The target was a fimbrial biogenesis chaperone from an unclassified Acinetobacter, possibly just one domain of it.

Target sequence: MKKIIAFLISSICYVSGTQAGVSVDPVQMYILNQGKQKSTTVTLESKDEAEKRIFEIKAFKWTQKDNGENVLEPDNSLIINPKNFILQPNGKQTVRVGFNRPIESVLNGQQEGTWRIMIDEIPQAVKESSVNFLMSFNLPLFVGKLTKITKHAKRHFWLNDVCTCHGLLPSHSA

Starting minibinder: MPKYFRIIVEGEGEKDFKRLFKKLKKLKKKLNENGDDSDEAIEKRKEELEEMLKGEPFTVKIEIE

Predicted starting complex, target first:
């Protein structure tokens, strides 16, 4: 009888240290070496989760109007591999993103371009679940040469500060 | 009717989402233990989640699906 009590206490101790989550690395993506580098990667890792997750990845061309409004448009120039995957418990998945044509032609004479990579969790068939969370990771992809103006716009976009990211920035950045 | 909260994270300011996942795990457990899955309860929980996440060092958007 006393041995059964000790066994139950040991089982409780083994469960108490579990921490579930998904990590994403990097959270900002770059393809900076025009002509030499045409792709980059992002890695998702599952830690201490009991269930698999299913992800789908889409890319959008990201631009900004003169009034500071963000515009996202579907993009066919970016190759994503894999476009879908299962992230197993304690598993790891690397996703490669790159272009299907020379970066110079993708940028169409511009020094730099920006994309958003959306990594969306897909609902799974569940028998008894009532409420669940789906994760989405919205990651920027910067392509070409970074400029001082691009770095400032990048920082202020995620702060939603219209005064600093508005199209009224001085034109001397050309 | 689907009962999914899509948590959209923009990673530009922070790499470590461990705290977010910890909060979400706690909330999911609370929502499912109470058993109240009415539309009114779901909307109330979305507001609670939005308030809980306001202090995070990254932008989070929540959509009900």
């Amino acid at each position: 009888m006393k041995k059964i009590i000790a066994f139950l206490i040991s089982s409780i101790c083994y469960v108490s240290g579990t921490q579930a989550g998904v990590s994403v690395d990097p959270v900002q993506m770059y393809i900076l070496n025009q002509g030499k580098q045409k792709s980059t990667t992002v890695t998702l890792e599952s830690k201490d989760e009991a269930e698999k997750r299913i992800f789908e990845i889409k890319a959008f061309k990201w631009t900004q109007k003169d009034n500071g409004e963000n515009v996202l448009e579907p993009d066919n120039s970016l190759i994503i591999n894999p476009k879908n995957f299962i992230l197993q418990p304690n598993g790891k998945q690397t996703v490669r993103v790159g272009f299907n044509r020379p970066i110079e032609s993708v940028l169409n004479g511009q020094q730099e371009g920006t994309w958003r990579i959306m990594i969306d969790e897909i609902p799974q068939a569940v028998k008894e679940s009532s409420v669940n969370f789906l994760m989405s990771f919205n990651l920027p992809l910067f392509v070409g040469k970074l400029t001082k103006i691009t770095k400032h716009a990048k920082r202020h976009f995620w702060l939603n500060d219209v005064c600093t990211c508005h199209g009224l920035l001085p034109s001397h950045s050309a | 009717m689907p009962k999914y909260f899509r948590i959209i994270v923009e990673g530009e300011g922070e790499k470590d989402f461990k705290r977010l996942f910890k909060k979400l795990k706690k909330l999911k457990k609370k929502l499912n233990e109470n058993g109240d899955d009415s539309d009114e309860a779901i909307e109330k929980r979305k507001e609670e989640l939005e308030e809980m996440l306001k202090g995070e060092p990254f932008t989070v958007k929540i959509e009900i699906e």

All structures and outcomes here were computed, and none was checked by experiment.

## Round 1

The first mutation was p.Arg6Tyr, in the binder's first strand. Arg6 had hydrogen-bonded to the target's Glu121 backbone and Ser136, and rested against Leu134. Carrying it, the design was predicted to bind more weakly than the start, which was retained. Tyrosine kept only the Leu134 contact, probably because a rigid ring could not reproduce arginine's reach and hydrogen bonding.

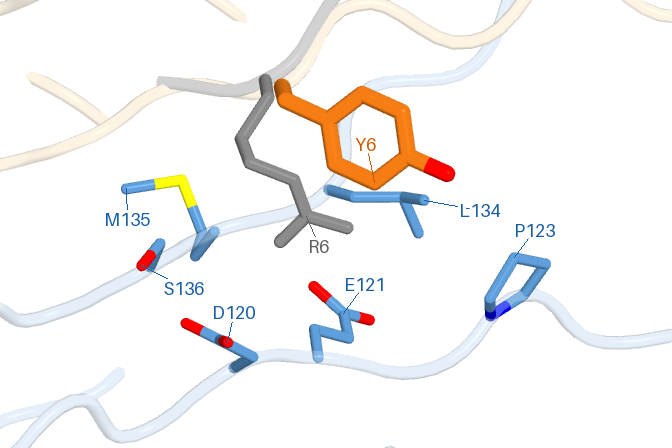
The p.Arg6Tyr site by target Glu121, Leu134 and Ser136, with the old side chain gray, the new one orange and target residues blue. Dashes in these pictures mark polar contacts in a single prediction; the text counts only contacts that most of the models share.

## Round 2

Next, p.Phe17Arg replaced a binder loop residue that lay against target Phe137. Here predicted binding held steady, and the mutation was not kept. Arginine still met Phe137, so its long hydrocarbon stem may have stood in for the ring.

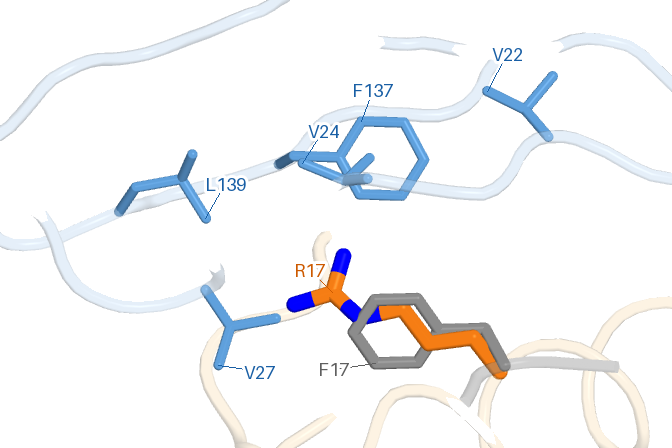
The p.Phe17Arg site with target Val22, Val24 and Phe137.

## Round 3

In p.Glu10Ile/p.Glu14Val/p.Lys22Arg, the binder's Glu10 had hydrogen-bonded to target Asn138, while Glu14 and Lys22 only grazed target Val27 and Gln19. Modelled in complex, the variant seemed no different as a binder and was set aside. Ile10 sat against target Asn138 and Phe157, perhaps trading a hydrogen bond for nonpolar contact. The other two positions stayed peripheral.

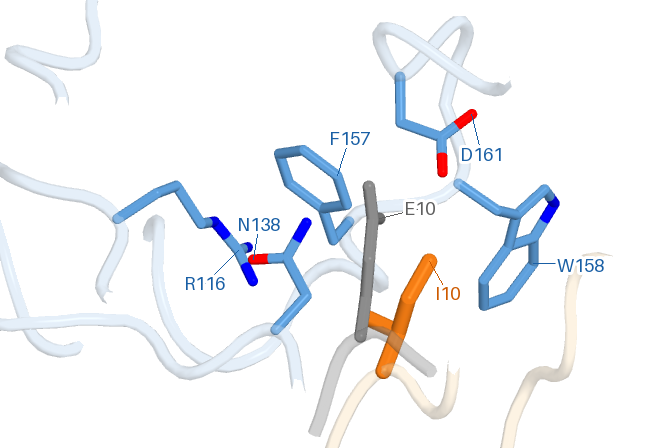
The p.Glu10Ile site with target Arg116, Asn138 and Phe157.

## Round 4

Both p.Leu20Val/p.Leu31Tyr fell in the binder's first helix, where Leu20 had brushed target Met135 and Leu31 had touched Val131. The model said the interface was about as strong as before, so neither was kept. Val20 stayed marginal, while Tyr31 reached target Phe133 as well as Val131. There was apparently room for a ring, but no net benefit from the pair.

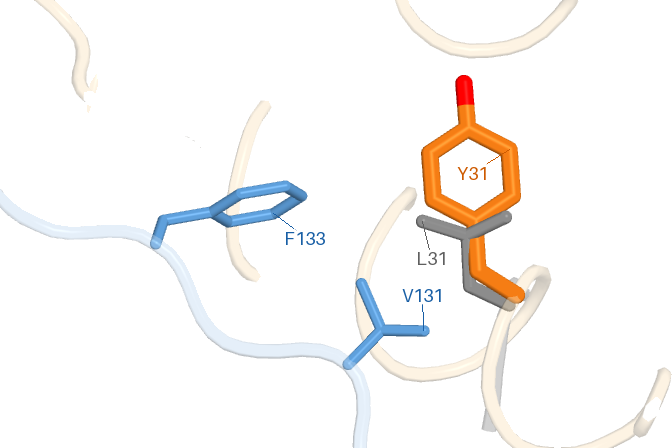
The p.Leu31Tyr site with target Val131 and Phe133.

## Round 5

With p.Arg6Glu, the charge was reversed on the binder residue that had linked to the target's Glu121 backbone, Leu134 and Ser136. This mutant was expected to bind far less avidly than the starting design and was dropped. No reliable pose emerged, so its contacts could not be read. Glutamate cannot donate arginine's hydrogen bonds, and nearby target Asp120 and Glu121 plausibly repelled it.

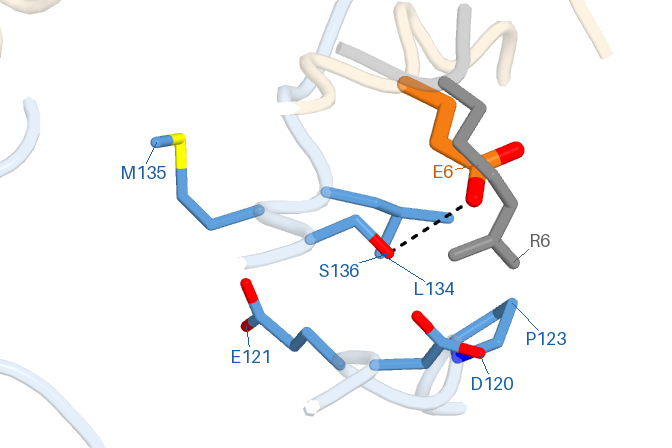
The p.Arg6Glu site with target Asp120, Glu121 and Ser136.

## Round 6

Another charge reversal, p.Lys18Glu, changed a residue in the binder's first helix that had only skimmed target Gln19. The computed verdict was stronger binding, making this the best design so far. Glu18 formed a salt bridge with target Lys47, and the binder's Glu10 gained one with Arg116. Replacing a positive charge with a negative one near a target lysine was the likely benefit.

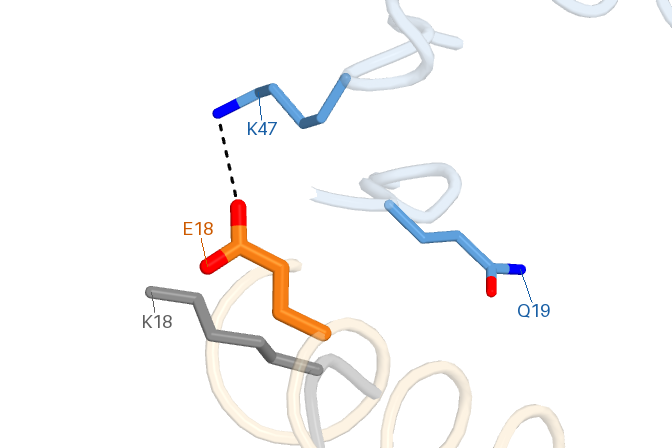
The p.Lys18Glu site with target Gln19 and Lys47.

## Round 7

In the binder's second helix, p.Lys54Gln replaced a lysine that leaned on target His166. Carrying it, the binder was predicted to match the best design so far, and lysine stayed. Gln54 found no lasting partner on the target, suggesting that the His166 contact was dispensable.

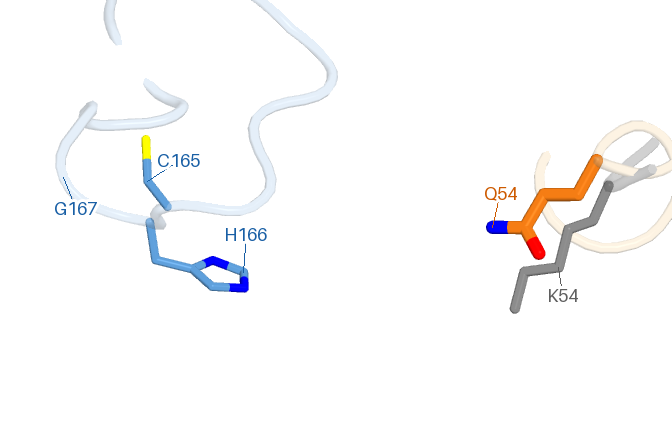
The p.Lys54Gln site with target Cys165 and His166.

## Round 8

Then came p.Val9Leu/p.Glu10Arg/p.Leu53Pro. The binder's Val9 had paired with the backbone of target Ser136 and Asn138 and touched Met135 and Phe137. Glu10 had engaged target Arg116 and His156 through Trp158, while Leu53 had only brushed Cys165.

Here predicted binding fell sharply, and the set was discarded. The pose shifted. Leu9 kept the backbone pairing, but Arg10 retained only target Trp158, and Pro53 made no stable contact. Repulsion from target Arg116 and proline disrupting the second helix were both plausible causes, though neither was isolated.

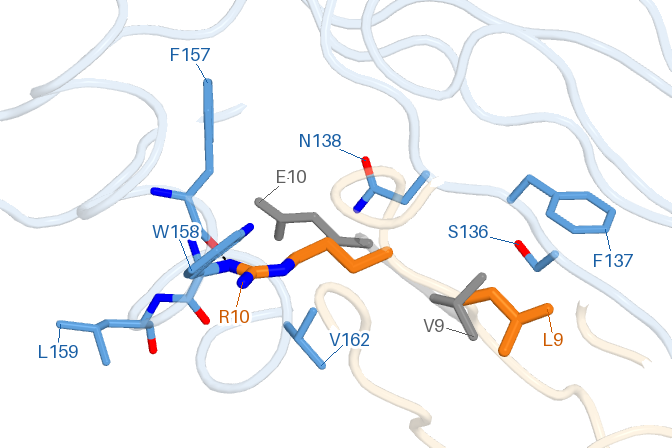
The p.Val9Leu and p.Glu10Arg sites with target Ser136, Phe137, Asn138 and Trp158.

## Round 9

In p.Phe21Ile/p.Asp37Lys, the binder's helical Phe21 had covered target Gly21, Val22, Arg53 and Met135, and its loop residue Asp37 had grazed Ser130. The modelled variant seemed to bind like the best design so far and was not adopted. Ile21 lost target Arg53, Lys37 lay along Ser129 through Val131, and the binder's Glu10 lost its salt bridge. Gains and losses may have cancelled.

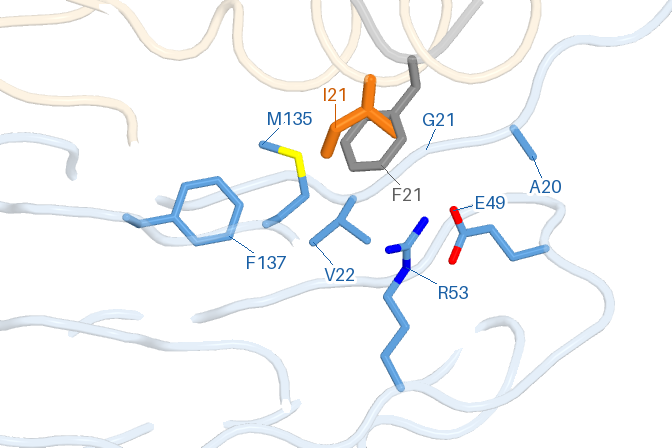
The p.Phe21Ile site with target Gly21, Val22, Arg53 and Met135.

## Round 10

Both p.Leu49Phe/p.Lys54Thr altered the binder's second helix, where Leu49 had touched target Phe133 and Lys54 had touched His166. The model said the interface weakened greatly, so the pair was dropped. The binder shifted, neither new residue held on to the target, and Glu10 lost its bridge to target Arg116. Since losing His166 had been harmless in round 7, I suspected the bulkier Phe49, although threonine, a poor helix former, could also have contributed.

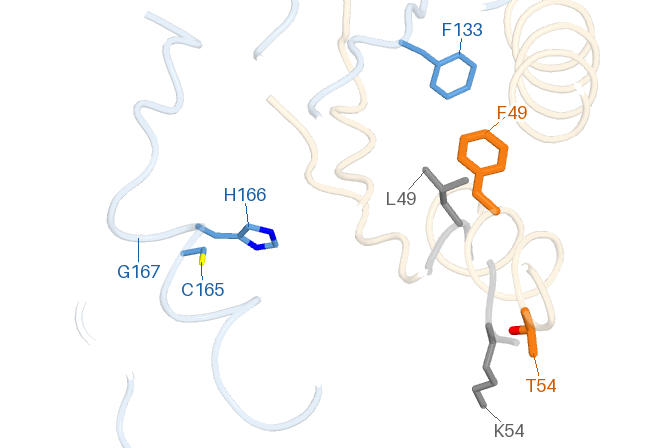
The p.Leu49Phe and p.Lys54Thr sites with target Phe133 and His166.

## Round 11

On its own, p.Asp37Ile replaced the binder's loop aspartate at the edge of target Ser130. This mutant was expected to bind more avidly than the best design so far, and took its place. Ile37 settled against target Ser129, while the binder's Met1 and Pro2 engaged Glu128. Removing a negative charge near Glu128 may have helped. Lys37 had also removed it without a net gain, but alongside a second mutation.

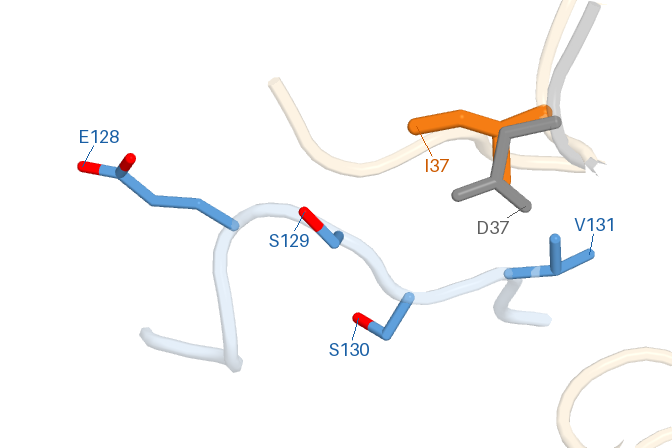
The p.Asp37Ile site with target Glu128, Ser129 and Ser130.

## Round 12

With p.Met1Ser/p.Phe5Tyr, the binder's N-terminal end changed. Met1 had made a backbone hydrogen bond to target Glu128, while Phe5 had paired with Asn132 and Leu134 and rested on Val131 and Phe133. The computed result was stronger binding, and both mutations were carried forward. Ser1 still bonded to Glu128, Tyr5 kept the same partners, and the binder's Lys3 added a hydrogen bond to target Asn132. Such similar contacts did not explain the gain or show which mutation supplied it.

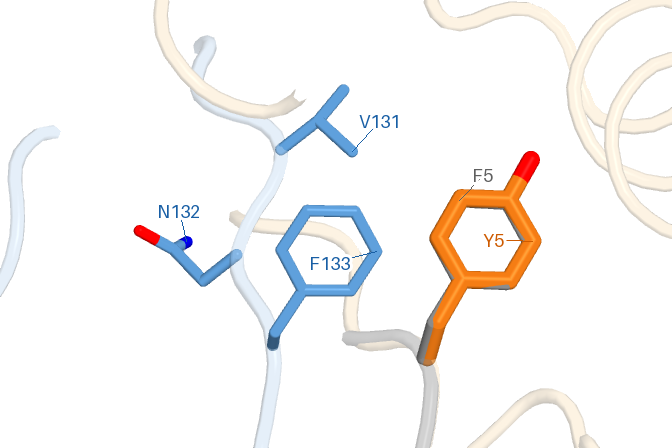
The p.Phe5Tyr site with target Val131, Asn132 and Phe133.

## Round 13

Next was p.Lys3Arg/p.Glu12Gln/p.Gly13Thr. The binder's Lys3 had paired through its backbone with target Ser130 and Asn132, Glu12 had hydrogen-bonded to His156, and Gly13 had skimmed Val27. Carrying all three, the binder was predicted to be stronger and became the best design so far.

Arg3 preserved the pairing, Gln12 moved onto target Val27, and Thr13 lightly touched Val27 and Leu159. The binder's Glu10 also regained its hydrogen bond to target Asn138. A less charged, less flexible loop may have fitted better, but no single mutation could be credited.

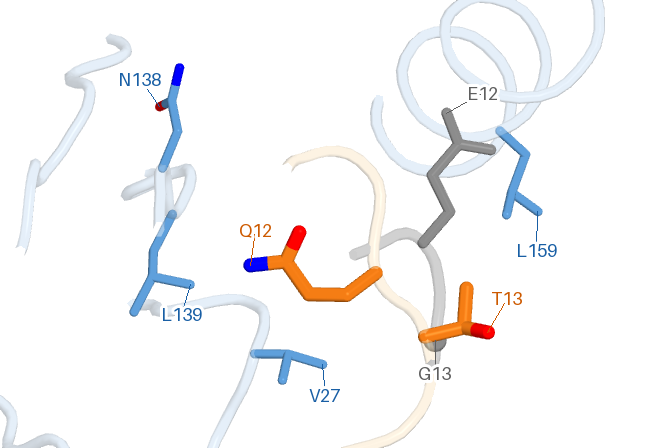
The p.Glu12Gln and p.Gly13Thr sites with target Val27, Leu139 and Leu159, with the old binder superposed on the new pose.

## Round 14

In p.Tyr4Phe/p.Gly11Pro/p.Glu14Asn, the binder's Tyr4 had lain against target Pro123, Asn132 and Leu134, while Gly11 and Glu14 had only brushed Trp158 and Val27. Here predicted binding stayed level, and the set was not kept. Phe4 added target Val126, Pro11 met Val27 and Leu139, and Asn14 hydrogen-bonded to Asp25. The binder's Gln12 lost Val27, however, so the loop may simply have exchanged contacts.

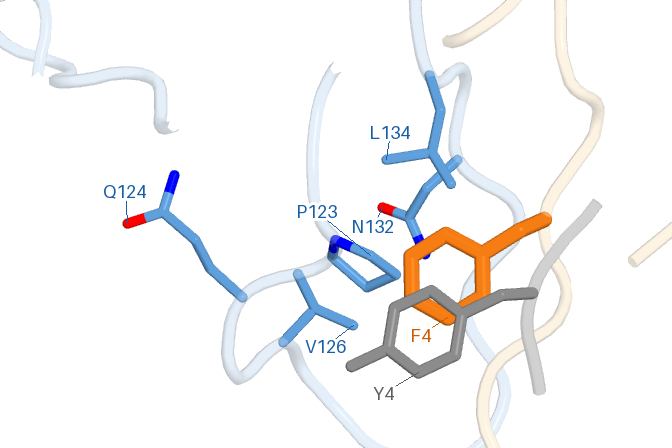
The p.Tyr4Phe site with target Pro123, Val126, Asn132 and Leu134.

## Round 15

The combination p.Arg6His/p.Leu24Gly/p.Leu49Phe replaced the binder's hydrogen-bonding Arg6 and two leucines that touched target Phe133, with Leu24 also reaching Met135. Modelled in complex, this seemed a far weaker binder, and it was discarded. The pose moved, His6 kept only target Leu134, and Gly24 and Phe49 had no stable target contacts. Each was suspect: histidine lacked arginine's reach, glycine removed a hydrophobic side chain from a helix, and Phe49 had featured in round 10.

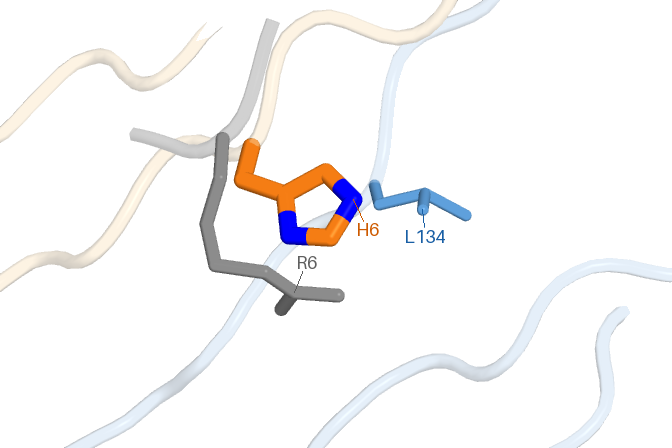
The p.Arg6His site with target Leu134, with the old binder superposed on the new pose.

## Round 16

The mutation p.Pro57Gly changed a binder loop residue with no consistent target contact. The model said the interface was about equally strong, so proline stayed. Gly57 also remained clear of the target, which probably explained the tolerance, although some contacts rearranged elsewhere.

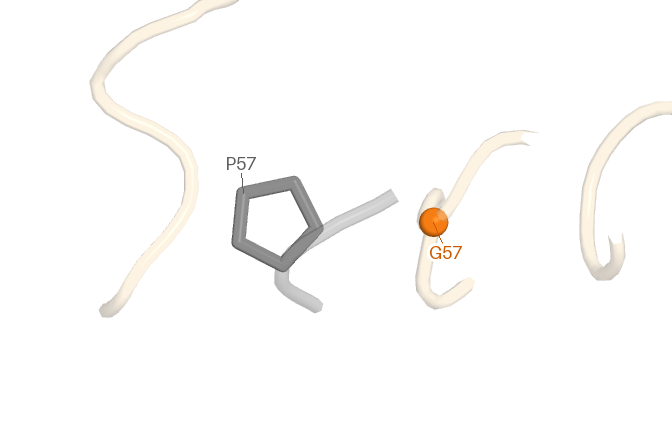
The p.Pro57Gly site, with no target residue near enough to be drawn.

## The resulting design

The best overall came from round 13 and carried p.Met1Ser/p.Lys3Arg/p.Phe5Tyr/p.Glu12Gln/p.Gly13Thr/p.Lys18Glu/p.Asp37Ile. It was predicted to bind far better than the start, with a confidently modelled interface.

Final sequence: SPRYYRIIVEGQTEKDFERLFKKLKKLKKKLNENGDISDEAIEKRKEELEEMLKGEPFTVKIEIE

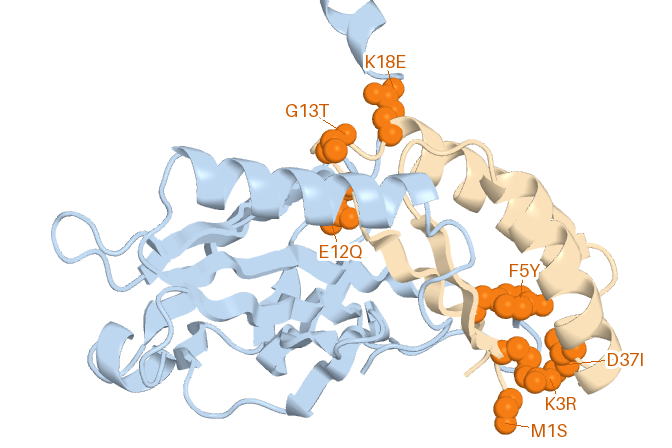
The final complex, with the target pale blue, the binder pale orange and side chains that differ from the start as orange spheres.

## What this target wanted

The predictions favored a binder strand paired backbone to backbone with the target's Ser130 to Asn138 stretch, through binder positions 3, 5, 7 and 9. Aromatic rings at binder positions 4 and 5 and isoleucine at 7 covered the target's nonpolar side chains there. The binder's Phe21, Leu24, Leu31 and Leu49 extended that cover over target Val131, Phe133 and Met135.

The clearest side-chain preference was arginine at binder position 6, reaching the target's Glu121 backbone and Ser136. Glutamate suited position 10, opposite target Arg116, though a variant with isoleucine there held level. Glu18 and Ile37 each improved predicted binding alone, even if the bridge from Glu18 to target Lys47 was not evident in the final model. Binder positions 17, 54 and 57 tolerated substitution.

Above all, the predictions argued against replacing Arg6, especially with an acid. They also counselled caution with Arg10, Gly24, Phe49, Pro53 and Thr54 in the binder, although these appeared only in combinations, so their individual costs remained unknown.